Side-chain replacements in a minibinder against a YaeQ family protein

The surface covered by the binder was formed mostly by strands of the target, a YaeQ family protein from Gammaproteobacteria, with a small contribution from loops. Two helices of the 72-residue minibinder lay across it. All structures were computed, and every change in binding described here was predicted rather than measured.

Target sequence: MALKSTVYKVQLNLADMDRERYADHAFTLALHPSETLERLLVRIIAFAWFADEDLVFTRGLSSEDEPDLWQKDLTDTILHWMEVGMPDETRIRKGCHRAARMTVVTYGDHAAPVWWEKIRSSLTRFENLEVLFLPQAPLEAMTPHMGRNLSLQITRQDGVLWITLDNLTVELKPEVWRQAR

Starting binder sequence: MPLSVEFVKALLPALLKFLAEMQEELAKERKSGGGKSSSAAAELLEIAQELYQILQNYLYEQHERRRRRRRR

Predicted complex (target, then binder):
Amino acid sequence: MALKSTVYKVQLNLADMDRERYADHAFTLALHPSETLERLLVRIIAFAWFADEDLVFTRGLSSEDEPDLWQKDLTDTILHWMEVGMPDETRIRKGCHRAARMTVVTYGDHAAPVWWEKIRSSLTRFENLEVLFLPQAPLEAMTPHMGRNLSLQITRQDGVLWITLDNLTVELKPEVWRQAR
Amino acid sequence: MPLSVEFVKALLPALLKFLAEMQEELAKERKSGGGKSSSAAAELLEIAQELYQILQNYLYEQHERRRRRRRR
């Protein structure tokens, strides 16, 4: 018996003052049967943080060959490969090799530091790798309010996100664990 | 005095911090067994949320005006 994905409809109003990007986005996301609402939220936050023309959600957990998000140019060259969670070294090496830029967006106040300490020394040669960590408390504050129809407002300034969901506003500051060159 | 983009960019984070703090305070009042919180606090929160919408739209419109000018 195959497990079925749950579909979420998302409306995102973005005011990114750090990058001067102001846009409304509408999209749908499938929640994979093995995926938590927290992970789905992190995928949306990653989209907002890196929003750009042609940045799209991909098959992610449903495909071994696709990230969670990517951005491609007109020649099908991968400009940005984005993974959510705690990918292993093989997966990170794949993204770093296939794309101009590679980003891991990780979360989980206990699991992510353990993962990072195990893996970081094996990754020092990848100059195009960025690793961002999202603190757990704001994610946990938002997930109880996530219904199948999501309306989010996100304002970014000075590296801080202000996220409004269902009239709840939270502050979230991504931590840079590794900066790309 | 007209509203500058720089002023709005400075105001917006302060307004958002106020929204987050007020929401937390109202949630504590509900948990303390008070039922409904003060109507004045709830009204202030609603006004602040409306102001946030107005300011975000202002930034969006100013960005669109700059884009149109550059095309000339």

In the starting model, binder helix 1 ran from target M17 and E20, past T155, Q157 and W162, to N167, L168 and T169. Helix 2 reached from target N167 across Q153 and T155 to A15 and Y22. Each step made one or two replacements in the template, meaning the best design up to that point, and was compared with it.

Step 1. Binding of the target after L19Q, in helix 1, was predicted to deteriorate. Binder L19 had only grazed target T169, and the glutamine made similarly marginal contact with target T164 and T169. Binder Q23 and Q49 gained hydrogen bonds nearby, so the contacts did not explain the decline. The leucine may have helped hold the binder's helices together, and it was retained.

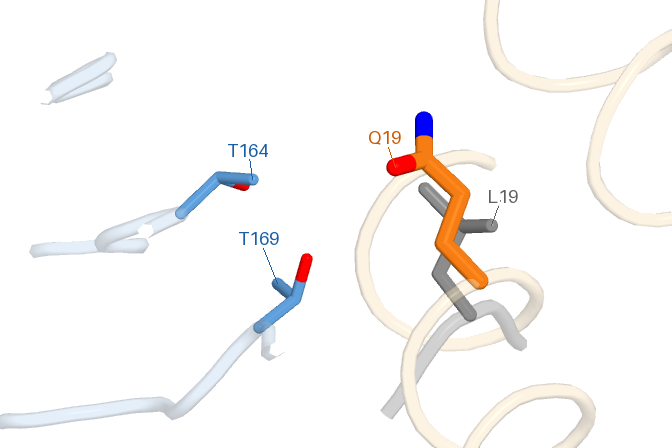
Binder replacement L19Q beside target T164 and T169, with the old side chain in gray, the new one in orange and target residues in blue. Only one of the repeated predictions is pictured each time, with dashes for its possible hydrogen bonds; the description keeps to bonds found in a majority of the models.

Step 2. For the variant combining Q23F in helix 1 with Q56Y in helix 2, modelled binding was weaker. Binder Q23 had hydrogen-bonded to the backbone of target N167 and T169, whereas phenylalanine, which has no polar group, simply rested against target N167 and L168. At binder position 56, tyrosine kept the contact with target A15, added L14, and exchanged a hydrogen bond to Q153 for one to the backbone of A23. Lost hydrogen bonds were a plausible cause, but the two effects could not be separated, and neither replacement was kept.

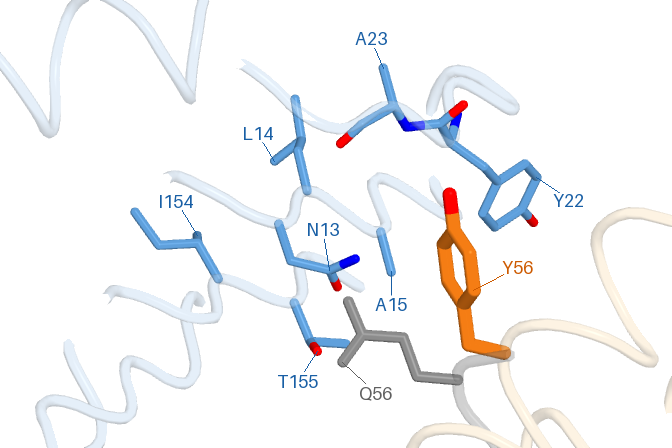
Binder replacement Q56Y with target N13, L14, A15, Y22, A23, I154 and T155.

Step 3. Replacement H63V, in helix 2, was predicted to weaken binding greatly relative to the template. The histidine had lain against target Y22. The variant could not be placed on the target with confidence, so its contacts were unknown. Valine is shorter, lacks a ring and suits helices poorly, any of which might have mattered. Binder H63 stayed.

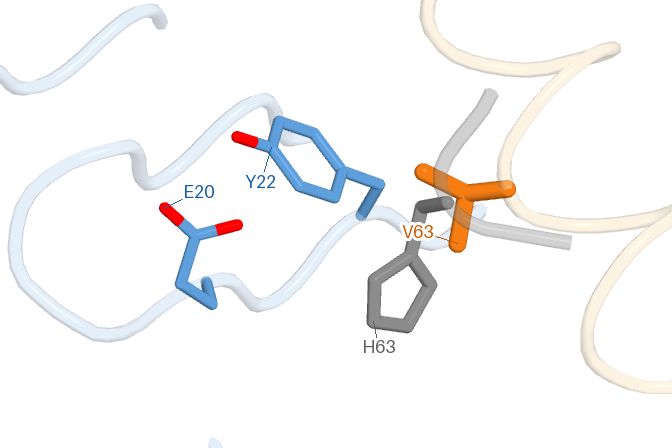
Binder replacement H63V near target E20 and Y22.

Step 4. In the computational screen, Y60F in helix 2 was predicted to strengthen binding. The tyrosine had contacted only target Y22, while the phenylalanine also reached target N13, L14 and A23. Removing a hydroxyl that had no hydrogen-bond partner on the target probably let the ring settle closer to the strands. Elsewhere, binder K17 gained a salt bridge to target E171, binder P13 and A20 met target M17 and T169 respectively, and binder L12 and Q56 lost touch with target M17 and A15. This variant became the template.

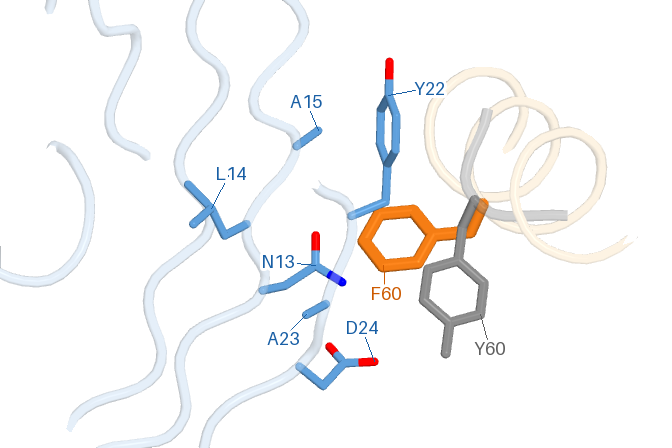
Binder replacement Y60F among target N13, L14, A15, Y22, A23 and D24.

Step 5. After L12I and A20V were made together in helix 1, computed binding improved. Binder position 12 shifted its contact from target T155 to M17. At binder position 20, alanine had reached only target T169, whereas valine also met W162 and V170. The added nonpolar contact apparently outweighed several losses, including the salt bridge to target E171 and the hydrogen bond from binder Q23 to the target N167 backbone. Neither replacement was tested alone, so the gain belonged to the pair, and both were carried forward.

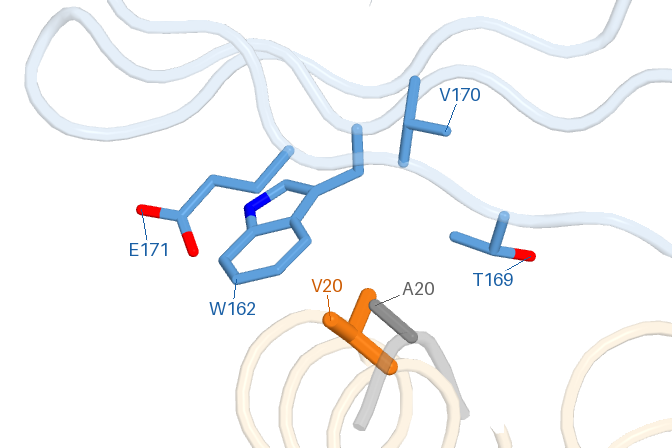
Binder replacement A20V with target W162, T169, V170 and E171.

Step 6. For the K9R variant, altered in helix 1, expected binding fell sharply. Binder K9 had lain against target M17 and formed a salt bridge with target E20. Arginine still touched M17 and made backbone hydrogen bonds involving target M17 and Q157, but the salt bridge was gone. Binder P13, V20 and Q56 also lost contacts with target M17, V170 and N13, respectively. Because the charge was conserved, side-chain length and shape were the likelier cause. The lysine was kept.

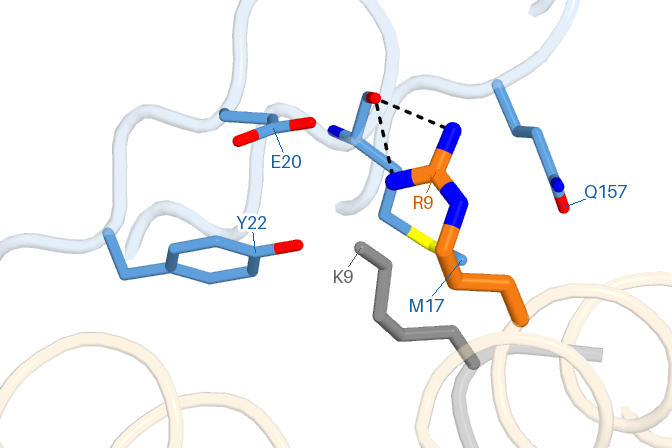
Binder replacement K9R with target M17, E20, Y22 and Q157.

Step 7. Replacement Q23E, in helix 1, drew a prediction of much weaker binding than the template. Like the glutamine, the glutamate touched target L168 and T169 and hydrogen-bonded to the T169 backbone, so the local contacts offered no explanation. Farther away, binder P13 lost target M17, and binder F60 lost target N13 and L14. A negative charge may have been costly to shield from water here, or may have been repelled by target E171. The template was unchanged.

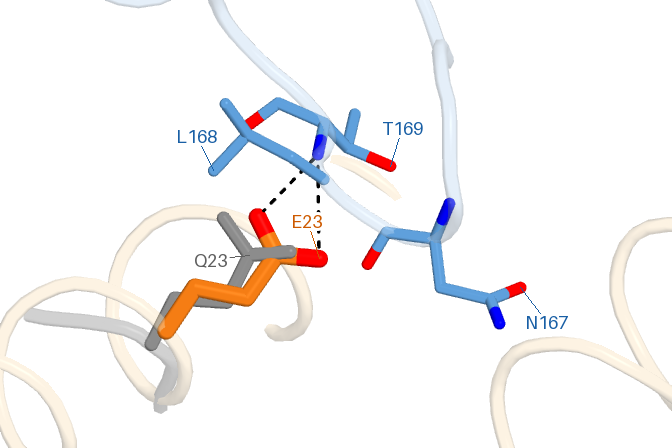
Binder replacement Q23E beside target N167, L168 and T169.

Step 8. The calculations indicated that E50Q, in helix 2, would leave binding about the same. Neither side chain made a persistent contact with the target, which probably explained why removing the charge mattered so little. The replacement was not adopted.

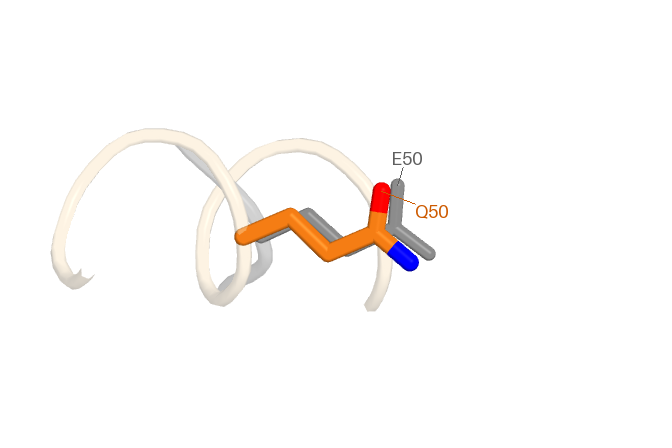
Binder replacement E50Q, with no target residue close enough to be drawn.

Step 9. With K9R and K17E combined in helix 1, predicted binding deteriorated severely. Arginine again gave up the salt bridge to target E20, and the same surrounding contacts disappeared as in step 6. Glutamate at binder position 17 lay against target W162, as the lysine had. K9R alone had already produced a large predicted loss, so K17E evidently failed to rescue it, but its own effect remained unknown. Both lysines stayed.

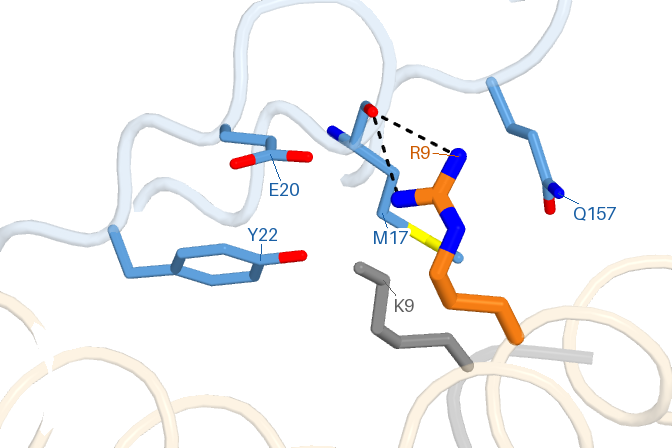
Binder replacement K9R, from the K9R/K17E variant, with target M17, E20, Y22 and Q157.

Step 10. For the L59G variant, altered in helix 2, modelled binding was far weaker. The leucine had rested against target Y22, while glycine made no lasting contact. Binder Q56 and F60 both lost target N13, and binder P13 lost target M17, although binder Y52 regained target Q153. Glycine probably both uncovered the aromatic ring and loosened the helix that carried these neighbouring side chains. Binder L59 was retained.

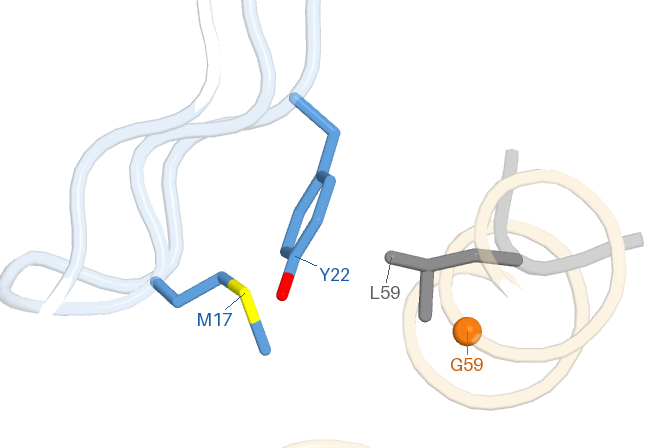
Binder replacement L59G near target M17 and Y22.

Step 11. Replacement P13S, in helix 1, left predicted binding comparable to that of the template. The proline had contacted target M17 and Q157, whereas serine made a hydrogen bond to Q157 and no longer touched M17. The polar gain may have roughly balanced the nonpolar loss. Proline remained in the template.

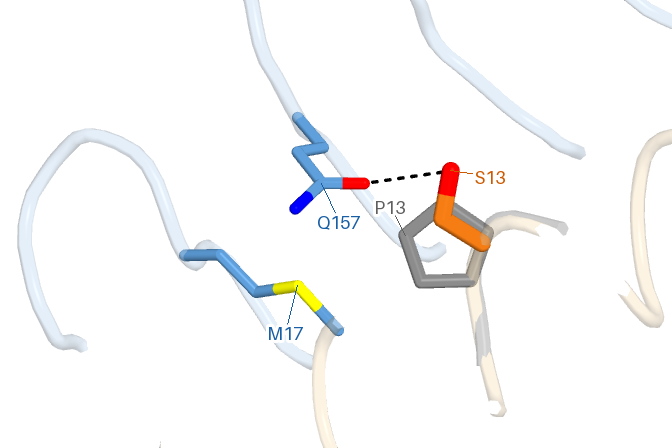
Binder replacement P13S with target M17 and Q157.

Step 12. In the screen, P13I at the same position was predicted to strengthen binding. Isoleucine preserved the contacts with target M17 and Q157 and extended to target W162. Binder Y52 meanwhile traded a hydrogen bond to target T155 for contact with target Q153. Since serine had brought no gain, removing the proline from the helix seemed insufficient by itself, and the larger nonpolar side chain was the more likely reason. This variant became the template.

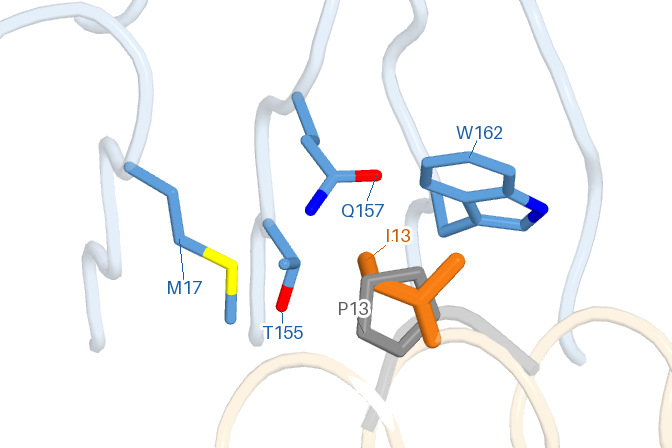
Binder replacement P13I with target M17, T155, Q157 and W162.

Step 13. Computed binding after Y52R, in helix 2, remained about the same. Arginine lay against target Q153, as the tyrosine had, and added a hydrogen bond to target T164, while binder Q56 lost one to target T155. These changes may have offset each other on this polar stretch of the target. The tyrosine was kept.

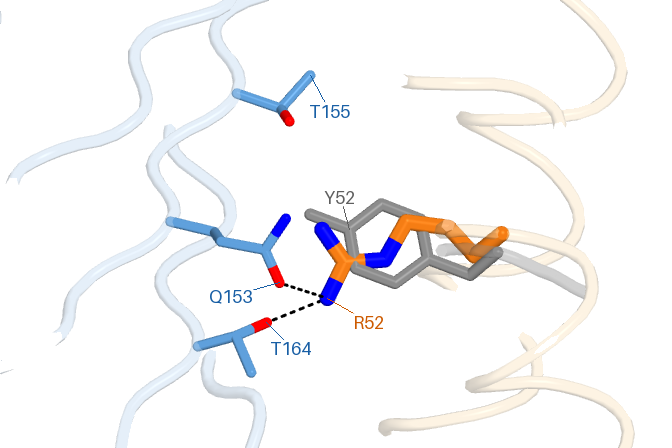
Binder replacement Y52R with target Q153, T155 and T164.

Step 14. For the variant with Q23S in helix 1 and Q49N in helix 2, binding was expected to persist essentially unchanged. Serine kept the hydrogen bond to the target T169 backbone but gave up the glutamine's broader contact with target L168 and T169, and binder L19 now rested against T169. Asparagine lost the hydrogen bond to the target N167 backbone and only brushed N167 and T164. Together with steps 2 and 7, this suggested that an uncharged hydrogen-bonding group mattered more than length at binder position 23, although serine was never tested alone. Neither replacement was adopted.

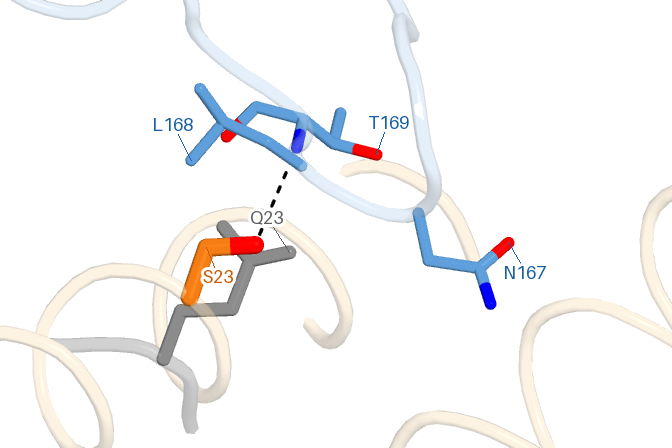
Binder replacement Q23S beside target N167, L168 and T169.

Step 15. Replacement N57A, in helix 2, produced no appreciable change in predicted binding. Neither asparagine nor alanine engaged the target consistently, as expected for a position outside the interface. The template was left as it was.

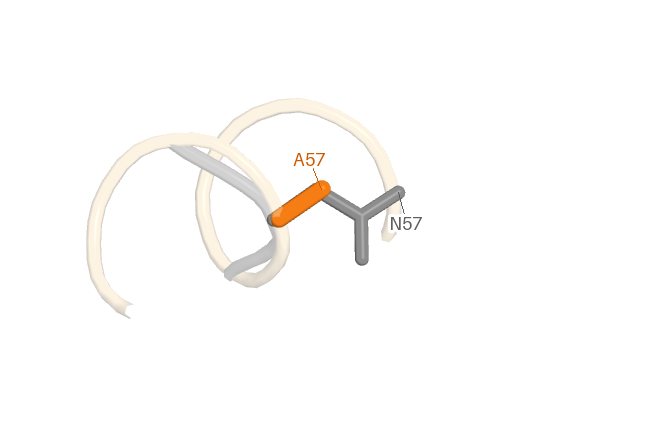
Binder replacement N57A, with no target residue near enough to be shown.

The best design overall came from step 12 and carried L12I, P13I, A20V and Y60F. Its predicted binding was far better than that of the starting design, and its interface was modelled with confidence.

Final binder sequence: MPLSVEFVKALIIALLKFLVEMQEELAKERKSGGGKSSSAAAELLEIAQELYQILQNYLFEQHERRRRRRRR

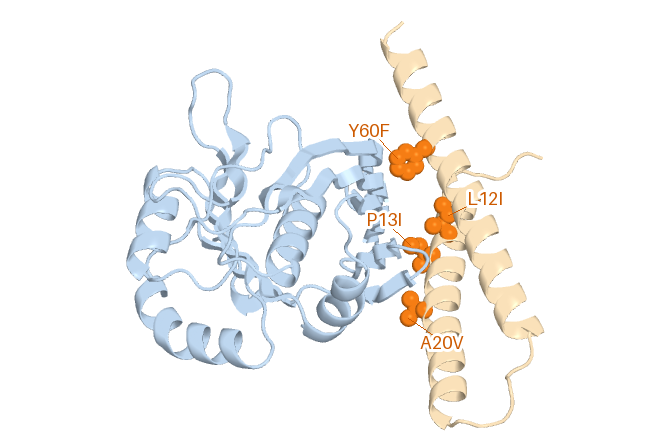
The final complex, with the target in pale blue, the binder in pale orange and side chains that differ from the start as orange spheres.

The predictions favored nonpolar side chains along helix 1. Isoleucine at binder position 13 spanned target M17, Q157 and W162, beside binder L16 on target T155 and W162. Binder I12 and V20, supported only as a pair, covered target M17 and the T169/V170 patch. On helix 2, the favored arrangement was binder L59, F60 and H63 around target Y22, with phenylalanine preferred to tyrosine at position 60.

Among polar residues, the models favored lysine at binder position 9, paired with target E20, and a neutral hydrogen-bonding side chain at binder position 23, facing the target T169 backbone. Binder positions 50 and 57 tolerated the replacements tried, as did position 52 and, alongside Q23S, position 49. The predictions argued most strongly against arginine at binder position 9, glutamate at 23, glycine at 59 and valine at 63, and also against glutamine at 19 and the Q23F/Q56Y combination.